# Recognizing a mixed surface on a DUF222 domain-containing protein

A surface that mixes greasy side chains, charges and exposed loop backbone poses a chemical problem: a partner must cover the nonpolar patches without leaving polar groups stranded. Here that surface belongs to a DUF222 domain-containing protein from Microbacteriaceae, possibly a single domain of it, and the partner is an 83-residue, three-helix minibinder. All structures and outcomes are model predictions, untested by experiment.

Target: MIAVAQIIRDNRRVIARTLREEAGVGLSDLGDGLSWGEAKILIEEYASDPATHYGAELAGWSYPASTRELITLVATIRDEKAVKKLMPWALQTKTGPKATPDEVATAEAELEADIVFSS

Starting binder: HHLKSQKRSRKLFFLRFLRRLIKSLKQNIKDIDDDDKDEKKEIKKDSKRVLKIFLDYAEENGILSKKEAKKYLKEAKKAIDNV

Predicted complex (target, then binder):
């Protein structure tokens, strides 16, 4: 909707790349093979996933990395100081989206529920 | 004055990703055949190392307090071990 269209306008290149690489669709498919509702769902999912280019950009990572790639990196490099410098977050310069105190509190509660409850 | 808002934004993104990271690490372990016990053990070890590096980063950069980082690392390691 309005918010999704503005997000696309403000992040056009990285969203276009992310949609192509992750879903095999382009921005040219909007309204013709890719509904706006589906696009909203995909973009929101990728925004929270730093394994995608869009998610990595929002996270401020220097490169996108999947969990498997992170595991491979630590399995390959045994020197702790060296591996810390190679992490995608090591040179982070961006702070991510604006946040309220309530959003932080909710995120804390969700994290704690997941790690305590699912253990 | 913008530093406080900046820290809040970093913390929100970090917490949301940490949650996703833990879920993804657990799924990678679950995807390994139960008969491959040595492989499961090694991926659990490596998963905990990823978590330690990530939470060390958060503490070193003031995103989380030392107490918060220690707490989340302890609970996340337990969650990995219990997969």
């Amino acid at each position: 909707m309005i918010a999704v269209a503005q997000i696309i306008r403000d992040n056009r290149r990285v969203i276009a790349r992310t949609l192509r690489e992750e879903a095999g669709v382009g921005l040219s498919d909007l309204g013709d093979g890719l509904s706006w509702g589906e696009a909203k769902i995909l973009i929101e999912e990728y925004a929270s996933d730093p394994a995608t280019h869009y998610g990595a950009e929002l996270a401020g990572w220097s490169y996108p990395a999947s969990t498997r790639e992170l595991i491979t990196l630590v399995a390959t490099i045994r020197d702790e100081k060296a591996v810390k410098k190679l992490m995608p977050w090591a040179l982070q310069t961006k702070t991510g989206p604006k946040a309220t105190p309530d959003e932080v509190a909710t995120a804390e509660a969700e994290l704690e529920a997941d790690i305590v409850f699912s253990s | 004055h913008h530093l406080k808002s900046q820290k809040r934004s970093r913390k929100l993104f970090f917490l949301r990703f940490l949650r996703r990271l833990i879920k993804s690490l657990k799924q990678n372990i679950k995807d390994i055949d139960d008969d491959d016990k040595d492989e499961k053990k090694e991926i659990k070890k490596d998963s905990k190392r990823v978590l330690k590096i990530f939470l060390d980063y958060a503490e070193e950069n003031g995103i989380l307090s030392k107490k918060e980082a220690k707490k989340y690392l302890k609970e996340a390691k337990k969650a990995i071990d219990n997969v």

Each round edits the running best and is compared with it. Edits come in pairs, which limits what can be assigned to either one.

## The nonpolar patches and their rims

Round 1 combines Phe13→Lys and Tyr72→Arg. In helix 1, Phe13 rests against the target's Ala59; in helix 3, Tyr72 contacts the target's Leu111 and hydrogen-bonds to its Glu112. The pair is annotated as affinity-neutral in prediction and is not kept. Lys13 hydrogen-bonds to the backbone of target Leu58. Arg72 forms a salt bridge with target Glu112 while binder Lys71 loses its own, so one ion pair may simply replace another.

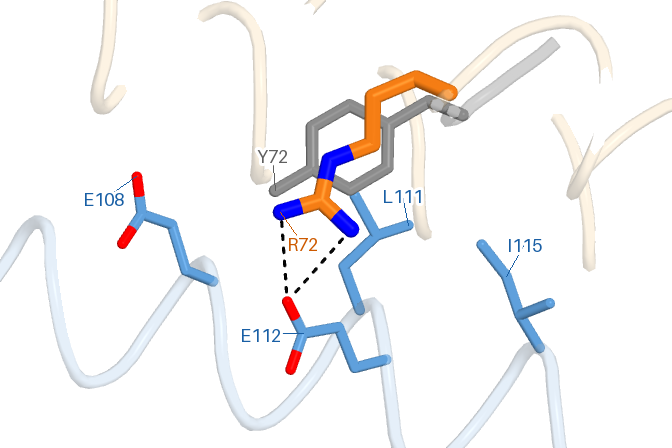
Tyr72→Arg beside target Leu111 and Glu112, with the old side chain gray, the new one orange and target residues blue. Here and below, any dashes link polar atoms that lie close in one sampled model; the text goes by what most predictions agree on, which may be fewer bonds.

Round 2 tries Tyr72→Phe with Phe54→Val, whose original ring, in helix 2, lies against target Trp89. Binding-wise, the variant is predicted to be impaired, and it is dropped. Val54 still reaches the tryptophan, but probably covers less of it. Phe72 keeps its packing but lacks the hydroxyl to bond with target Glu112.

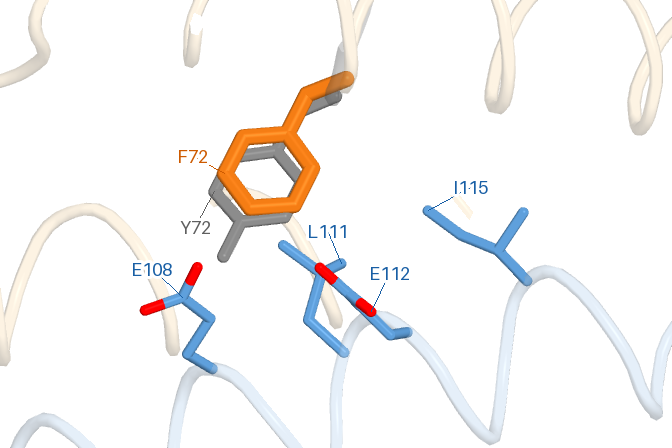
Tyr72→Phe near target Glu108, Leu111 and Glu112.

Round 3 makes Phe17→Ile and Glu75→Lys. Phe17 contacts target Pro50 and Trp61, and Glu75 lies along target Ile115. The variant is predicted to be better able to bind the target and becomes the running best. Ile17 adds target Ala59 to its contacts, and binder Phe54 now reaches target Trp61. Lys75 forms a salt bridge with target Glu112. Closer nonpolar fit, better charge matching or both could be responsible.

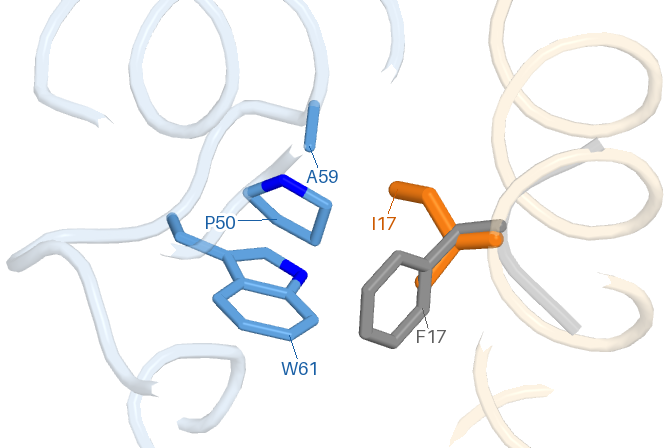
Phe17→Ile among target Pro50, Ala59 and Trp61.

## The polar edges

Round 4 pairs Ser24→Glu with Lys77→Ile. Ser24 hydrogen-bonds to target Thr67, while Lys77 has no lasting partner on the target. The predicted annotation is affinity-enhancing, and both edits are carried forward. Glu24 keeps the same bond and Ile77 makes no stable contact, so local contacts do not explain the gain. Elsewhere, binder Arg10 gains a hydrogen bond to target Gln92, and Lys75 loses its salt bridge.

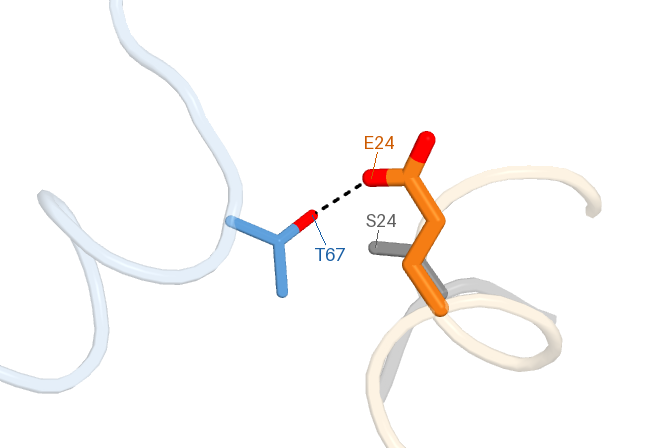
Ser24→Glu beside target Thr67.

Round 5 tests Lys26→Gln and Asp56→Arg. Lys26 hydrogen-bonds to target Ser118; Asp56 pairs with target Lys84 but sits near the like-charged Glu80. In the model, binding is essentially unchanged, and the running best stands. Gln26 retains a bond to the serine. Arg56 pairs with target Glu80 and now faces Lys84, apparently exchanging one attraction and repulsion for their mirror image.

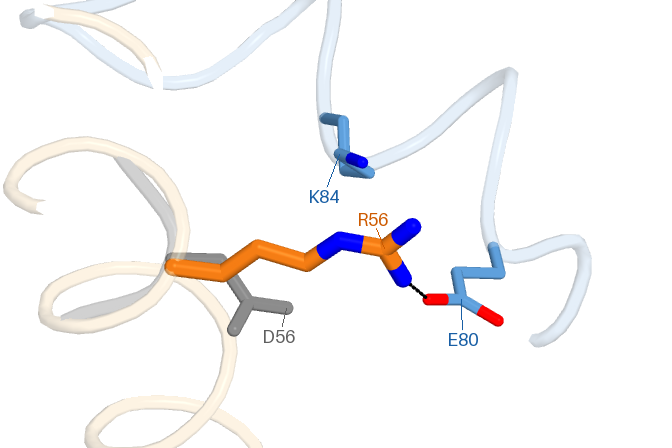
Asp56→Arg near target Glu80 and Lys84.

Round 6 brings Lys26→Leu, at the contact with target Ser118, and Asp46→Leu, where the aspartate leans on target Val74 and Ala75. The variant is expected to be about as able to bind as before and is set aside. Leu46 extends to target Ile71, but binder Ile43 loses that contact, and Leu26 forfeits the serine bonds. Gains and losses plausibly cancel.

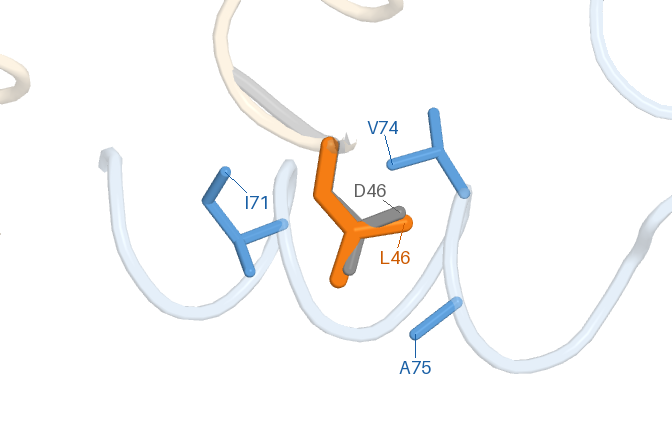
Asp46→Leu against target Ile71, Val74 and Ala75.

Round 7 combines Gln6→Leu, at a position grazing target Thr95, with Asp56→Ser, at the ion pair with target Lys84. The computed annotation is affinity-neutral, and neither edit is retained. Leu6 stays peripheral, while Ser56 gives up both the salt bridge and the repulsion from target Glu80. As in round 5, the charge here seems to bring little net benefit.

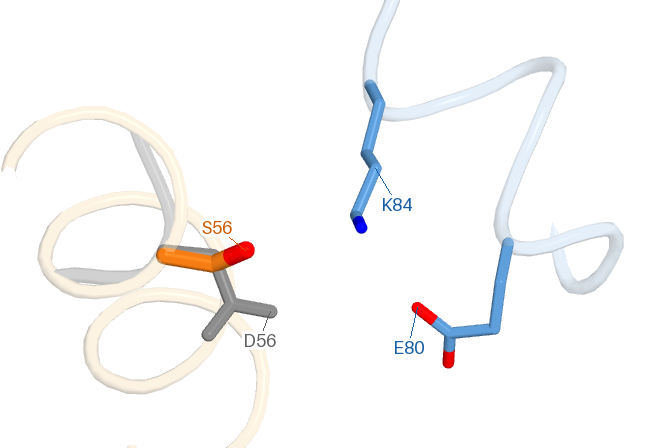
Asp56→Ser near target Glu80 and Lys84.

Round 8 makes Asp31→Tyr and Tyr72→Met. Asp31 has no persistent contact, whereas Tyr72 meets target Leu111 and Glu112. Predicted binding is about the same, so the running best stays. Tyr31 only brushes target Arg68. Met72 keeps the leucine contact without the hydrogen bond, suggesting that this bond is dispensable and is a weak explanation for round 2.

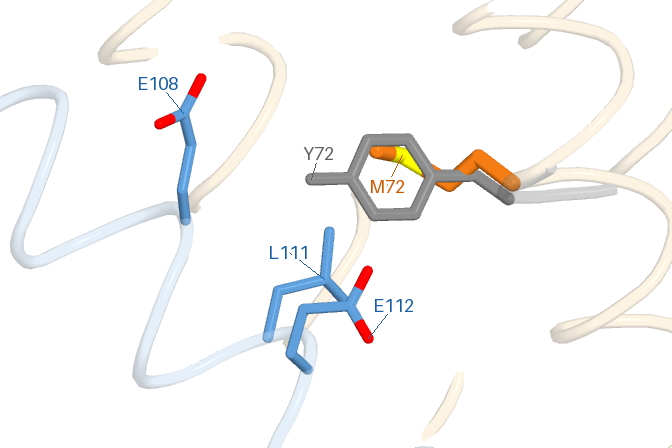
Tyr72→Met near target Glu108, Leu111 and Glu112.

## The tryptophans and the neighboring helices

Round 9 tries Arg16→Lys and Phe54→Gln. Arg16 skims target Glu103 and Ala107, while Phe54 spans target Trp61 and Trp89. The variant is predicted to be far less able to bind and is discarded. Lys16 makes no steady contact, and Gln54 keeps only the one with Trp89. Since the arginine was marginal, the likelier cause is a polar amide replacing a ring between aromatic partners.

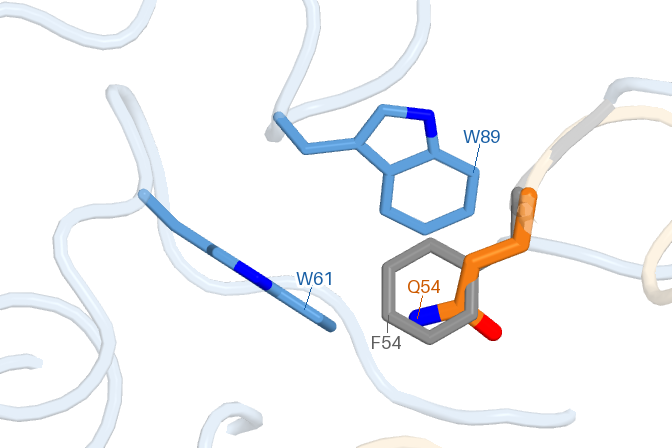
Phe54→Gln beside target Trp61 and Trp89.

Round 10 pairs Phe54→Leu, at the same tryptophans, with Arg20→Ile. Arg20 forms salt bridges with target Glu45 and Asp49 and hydrogen-bonds to its Ser48. The predicted annotation is strongly affinity-reducing, and the pair is rejected. Ile20 cannot sustain that polar network and scarcely reaches the serine, while Leu54 loses target Trp61. Either loss could be costly.

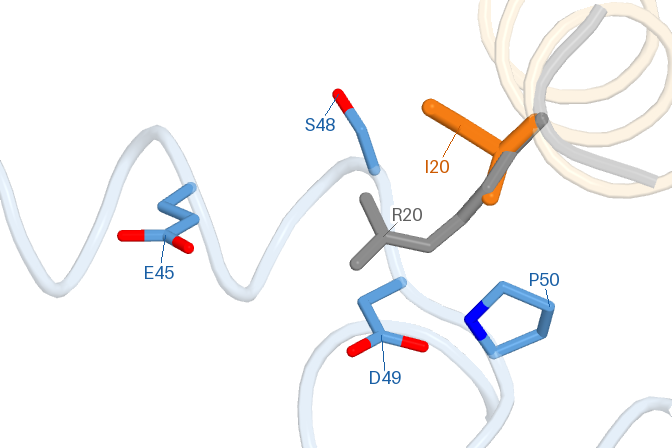
Arg20→Ile near target Glu45, Ser48 and Asp49.

Round 11 introduces Phe13→Leu and Asn28→Asp. Phe13 now rests on target Leu58, and Asn28 hydrogen-bonds to target Arg68. Binding-wise, the variant is modelled as improved, and it becomes the running best. Leu13 meets target Ala59; Asp28 hydrogen-bonds to target Thr67 and lies against Arg68 and Ile71. Binder Ser9 and Arg10 also gain bonds to the target's backbone at Ala99 and Thr95, so helix 1 may be better seated overall.

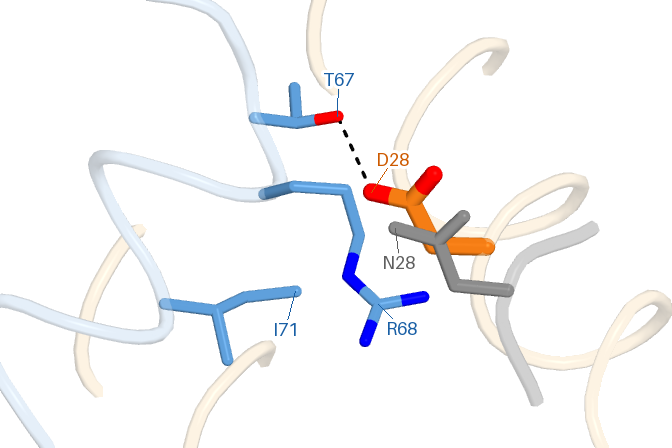
Asn28→Asp among target Thr67, Arg68 and Ile71.

## The long loop and its flanks

Round 12 makes Leu15→Ile and Leu18→Tyr. Leu15 covers target Ala107 and Glu108, and Leu18 contacts target Leu111. The variant is expected to be less able to bind and is not adopted. Ile15 adds target Leu111 and Tyr18 reaches target Phe117, but binder Arg8 and Arg10 lose contacts with the target loop spanning Thr95 to Thr100. The new packing may come at the expense of that grip.

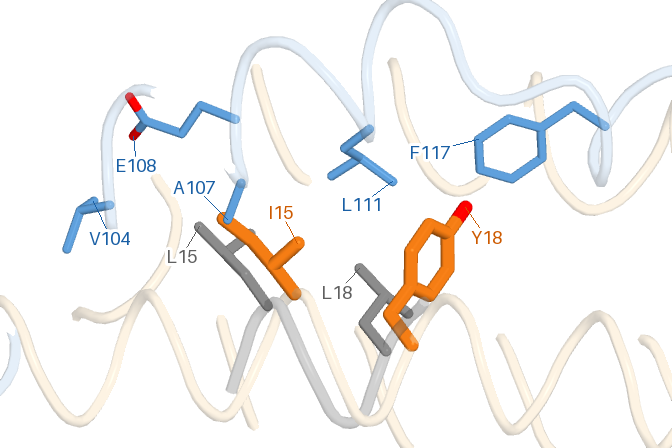
Leu15→Ile and Leu18→Tyr near target Ala107, Glu108, Leu111 and Phe117.

Round 13 combines Ser9→Leu and Tyr72→Ile. Ser9 hydrogen-bonds to the backbone of target Pro97 and Ala99, and Tyr72 touches target Leu111. The computed annotation is affinity-reducing, so the running best remains. Ile72 preserves its contact. Leu9 touches the alanine but has no hydroxyl, and binder Gln6 and Arg10 let go of target Thr95, pointing to a loosened hold on the loop.

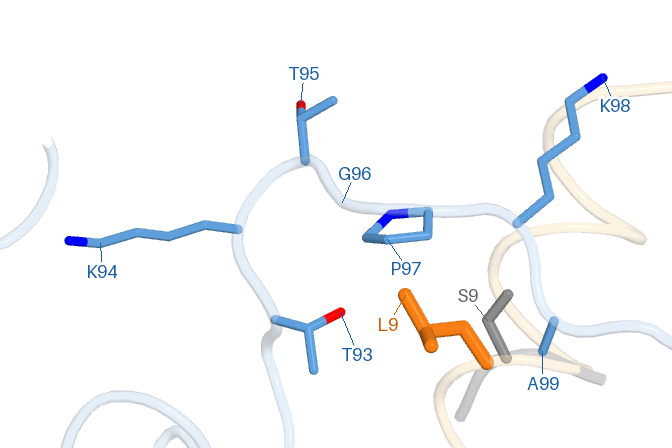
Ser9→Leu along the target loop containing Thr95, Pro97 and Ala99.

Round 14 tests Arg10→Ile and Phe54→Ile. Arg10 lies against target Thr95, sharing a backbone hydrogen bond with it, and Phe54 contacts target Trp89. Predicted binding is severely impaired, and the edits are dropped. Ile10 loses the threonine and only grazes target Leu91 and Thr93. Ile54 still meets the tryptophan, though probably less snugly than a flat ring. Both may contribute.

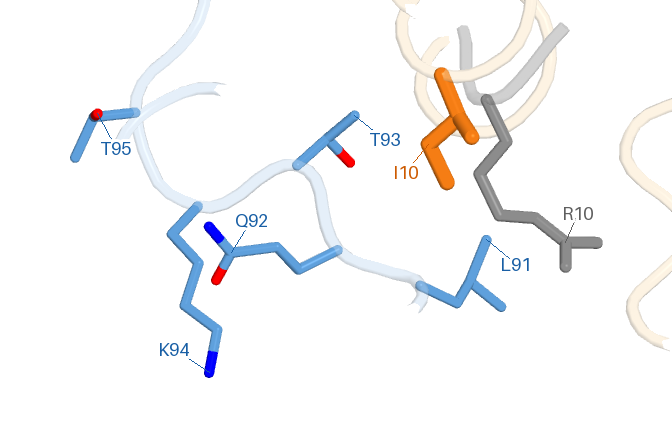
Arg10→Ile near target Leu91, Thr93 and Thr95.

Round 15 pairs Leu15→Lys, over target Ala107 and Glu108, with Lys26→Ile, now only lightly touching target Asp114 and Ile115. The variant is predicted to be less able to bind and is passed over. The binder shifts position: Lys15 meets target Leu111 instead, Ile26 brushes target Phe117, and binder Arg8 loses target Ala99. Earlier variants at binder position 26 were tolerated, so suspicion falls on replacing the leucine.

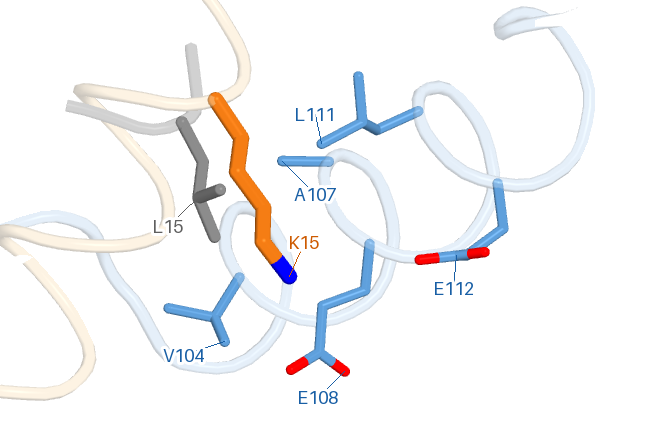
Leu15→Lys near target Ala107, Glu108 and Leu111.

Round 16 makes Ser47→Ile and Tyr57→Leu. Ser47 just reaches target Ile71, while Tyr57 lies against target Trp89 and Gln92. The predicted annotation is strongly affinity-reducing, and neither edit is kept. Ile47 makes fuller contact with the target isoleucine, and Leu57 keeps the tryptophan but loses the glutamine. Loss of the aromatic ring is a plausible cause, though crowding by Ile47 cannot be excluded.

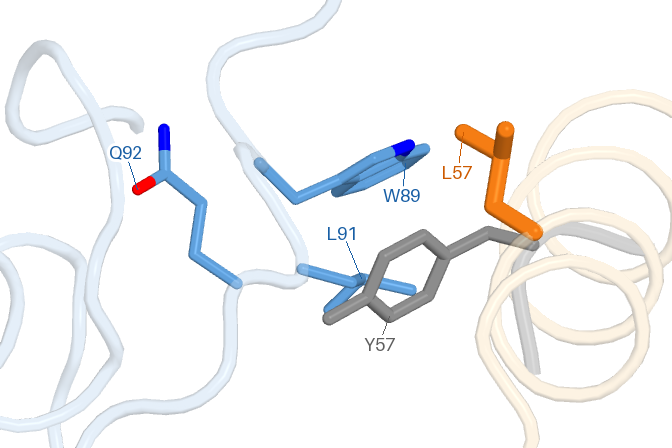
Tyr57→Leu beside target Trp89 and Gln92.

## The whole interface

The best design is the one from round 11, carrying Phe13→Leu, Phe17→Ile, Ser24→Glu, Asn28→Asp, Glu75→Lys and Lys77→Ile. It is predicted to bind far better than the starting design, with a confidently modelled interface.

Final binder: HHLKSQKRSRKLLFLRILRRLIKELKQDIKDIDDDDKDEKKEIKKDSKRVLKIFLDYAEENGILSKKEAKKYLKKAIKAIDNV

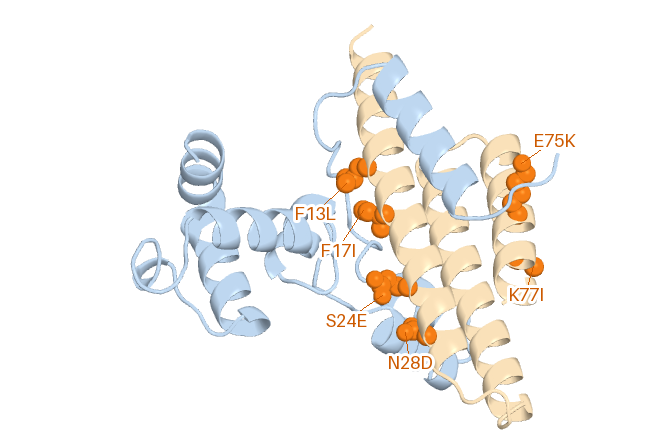
The final complex, with the target pale blue, the binder pale orange and side chains that differ from the start as orange spheres.

The predictions favor aromatic side chains at binder positions 54 and 57, against target Trp89. Every variant lacking Phe54 fares worse, although each carries another edit too. They also favor aliphatic residues at binder positions 13 and 17, by target Ala59 and Trp61, and leucines at 15 and 18, along the target helix bearing Ala107 and Leu111.

Around this packing, the predictions favor specific polar contacts: binder Arg8, Ser9 and Arg10 holding the target's loop backbone, Arg20 facing target Ser48 and Asp49, and acidic residues at binder positions 24 and 28 near target Thr67 and Arg68. Binder positions 6, 26 and 56 appear more permissive. What they disfavor is giving up the rings at target Trp89, replacing the polar anchors at binder positions 9, 10 and 20 with hydrocarbon, or adding packing that pulls helix 1 away from the loop.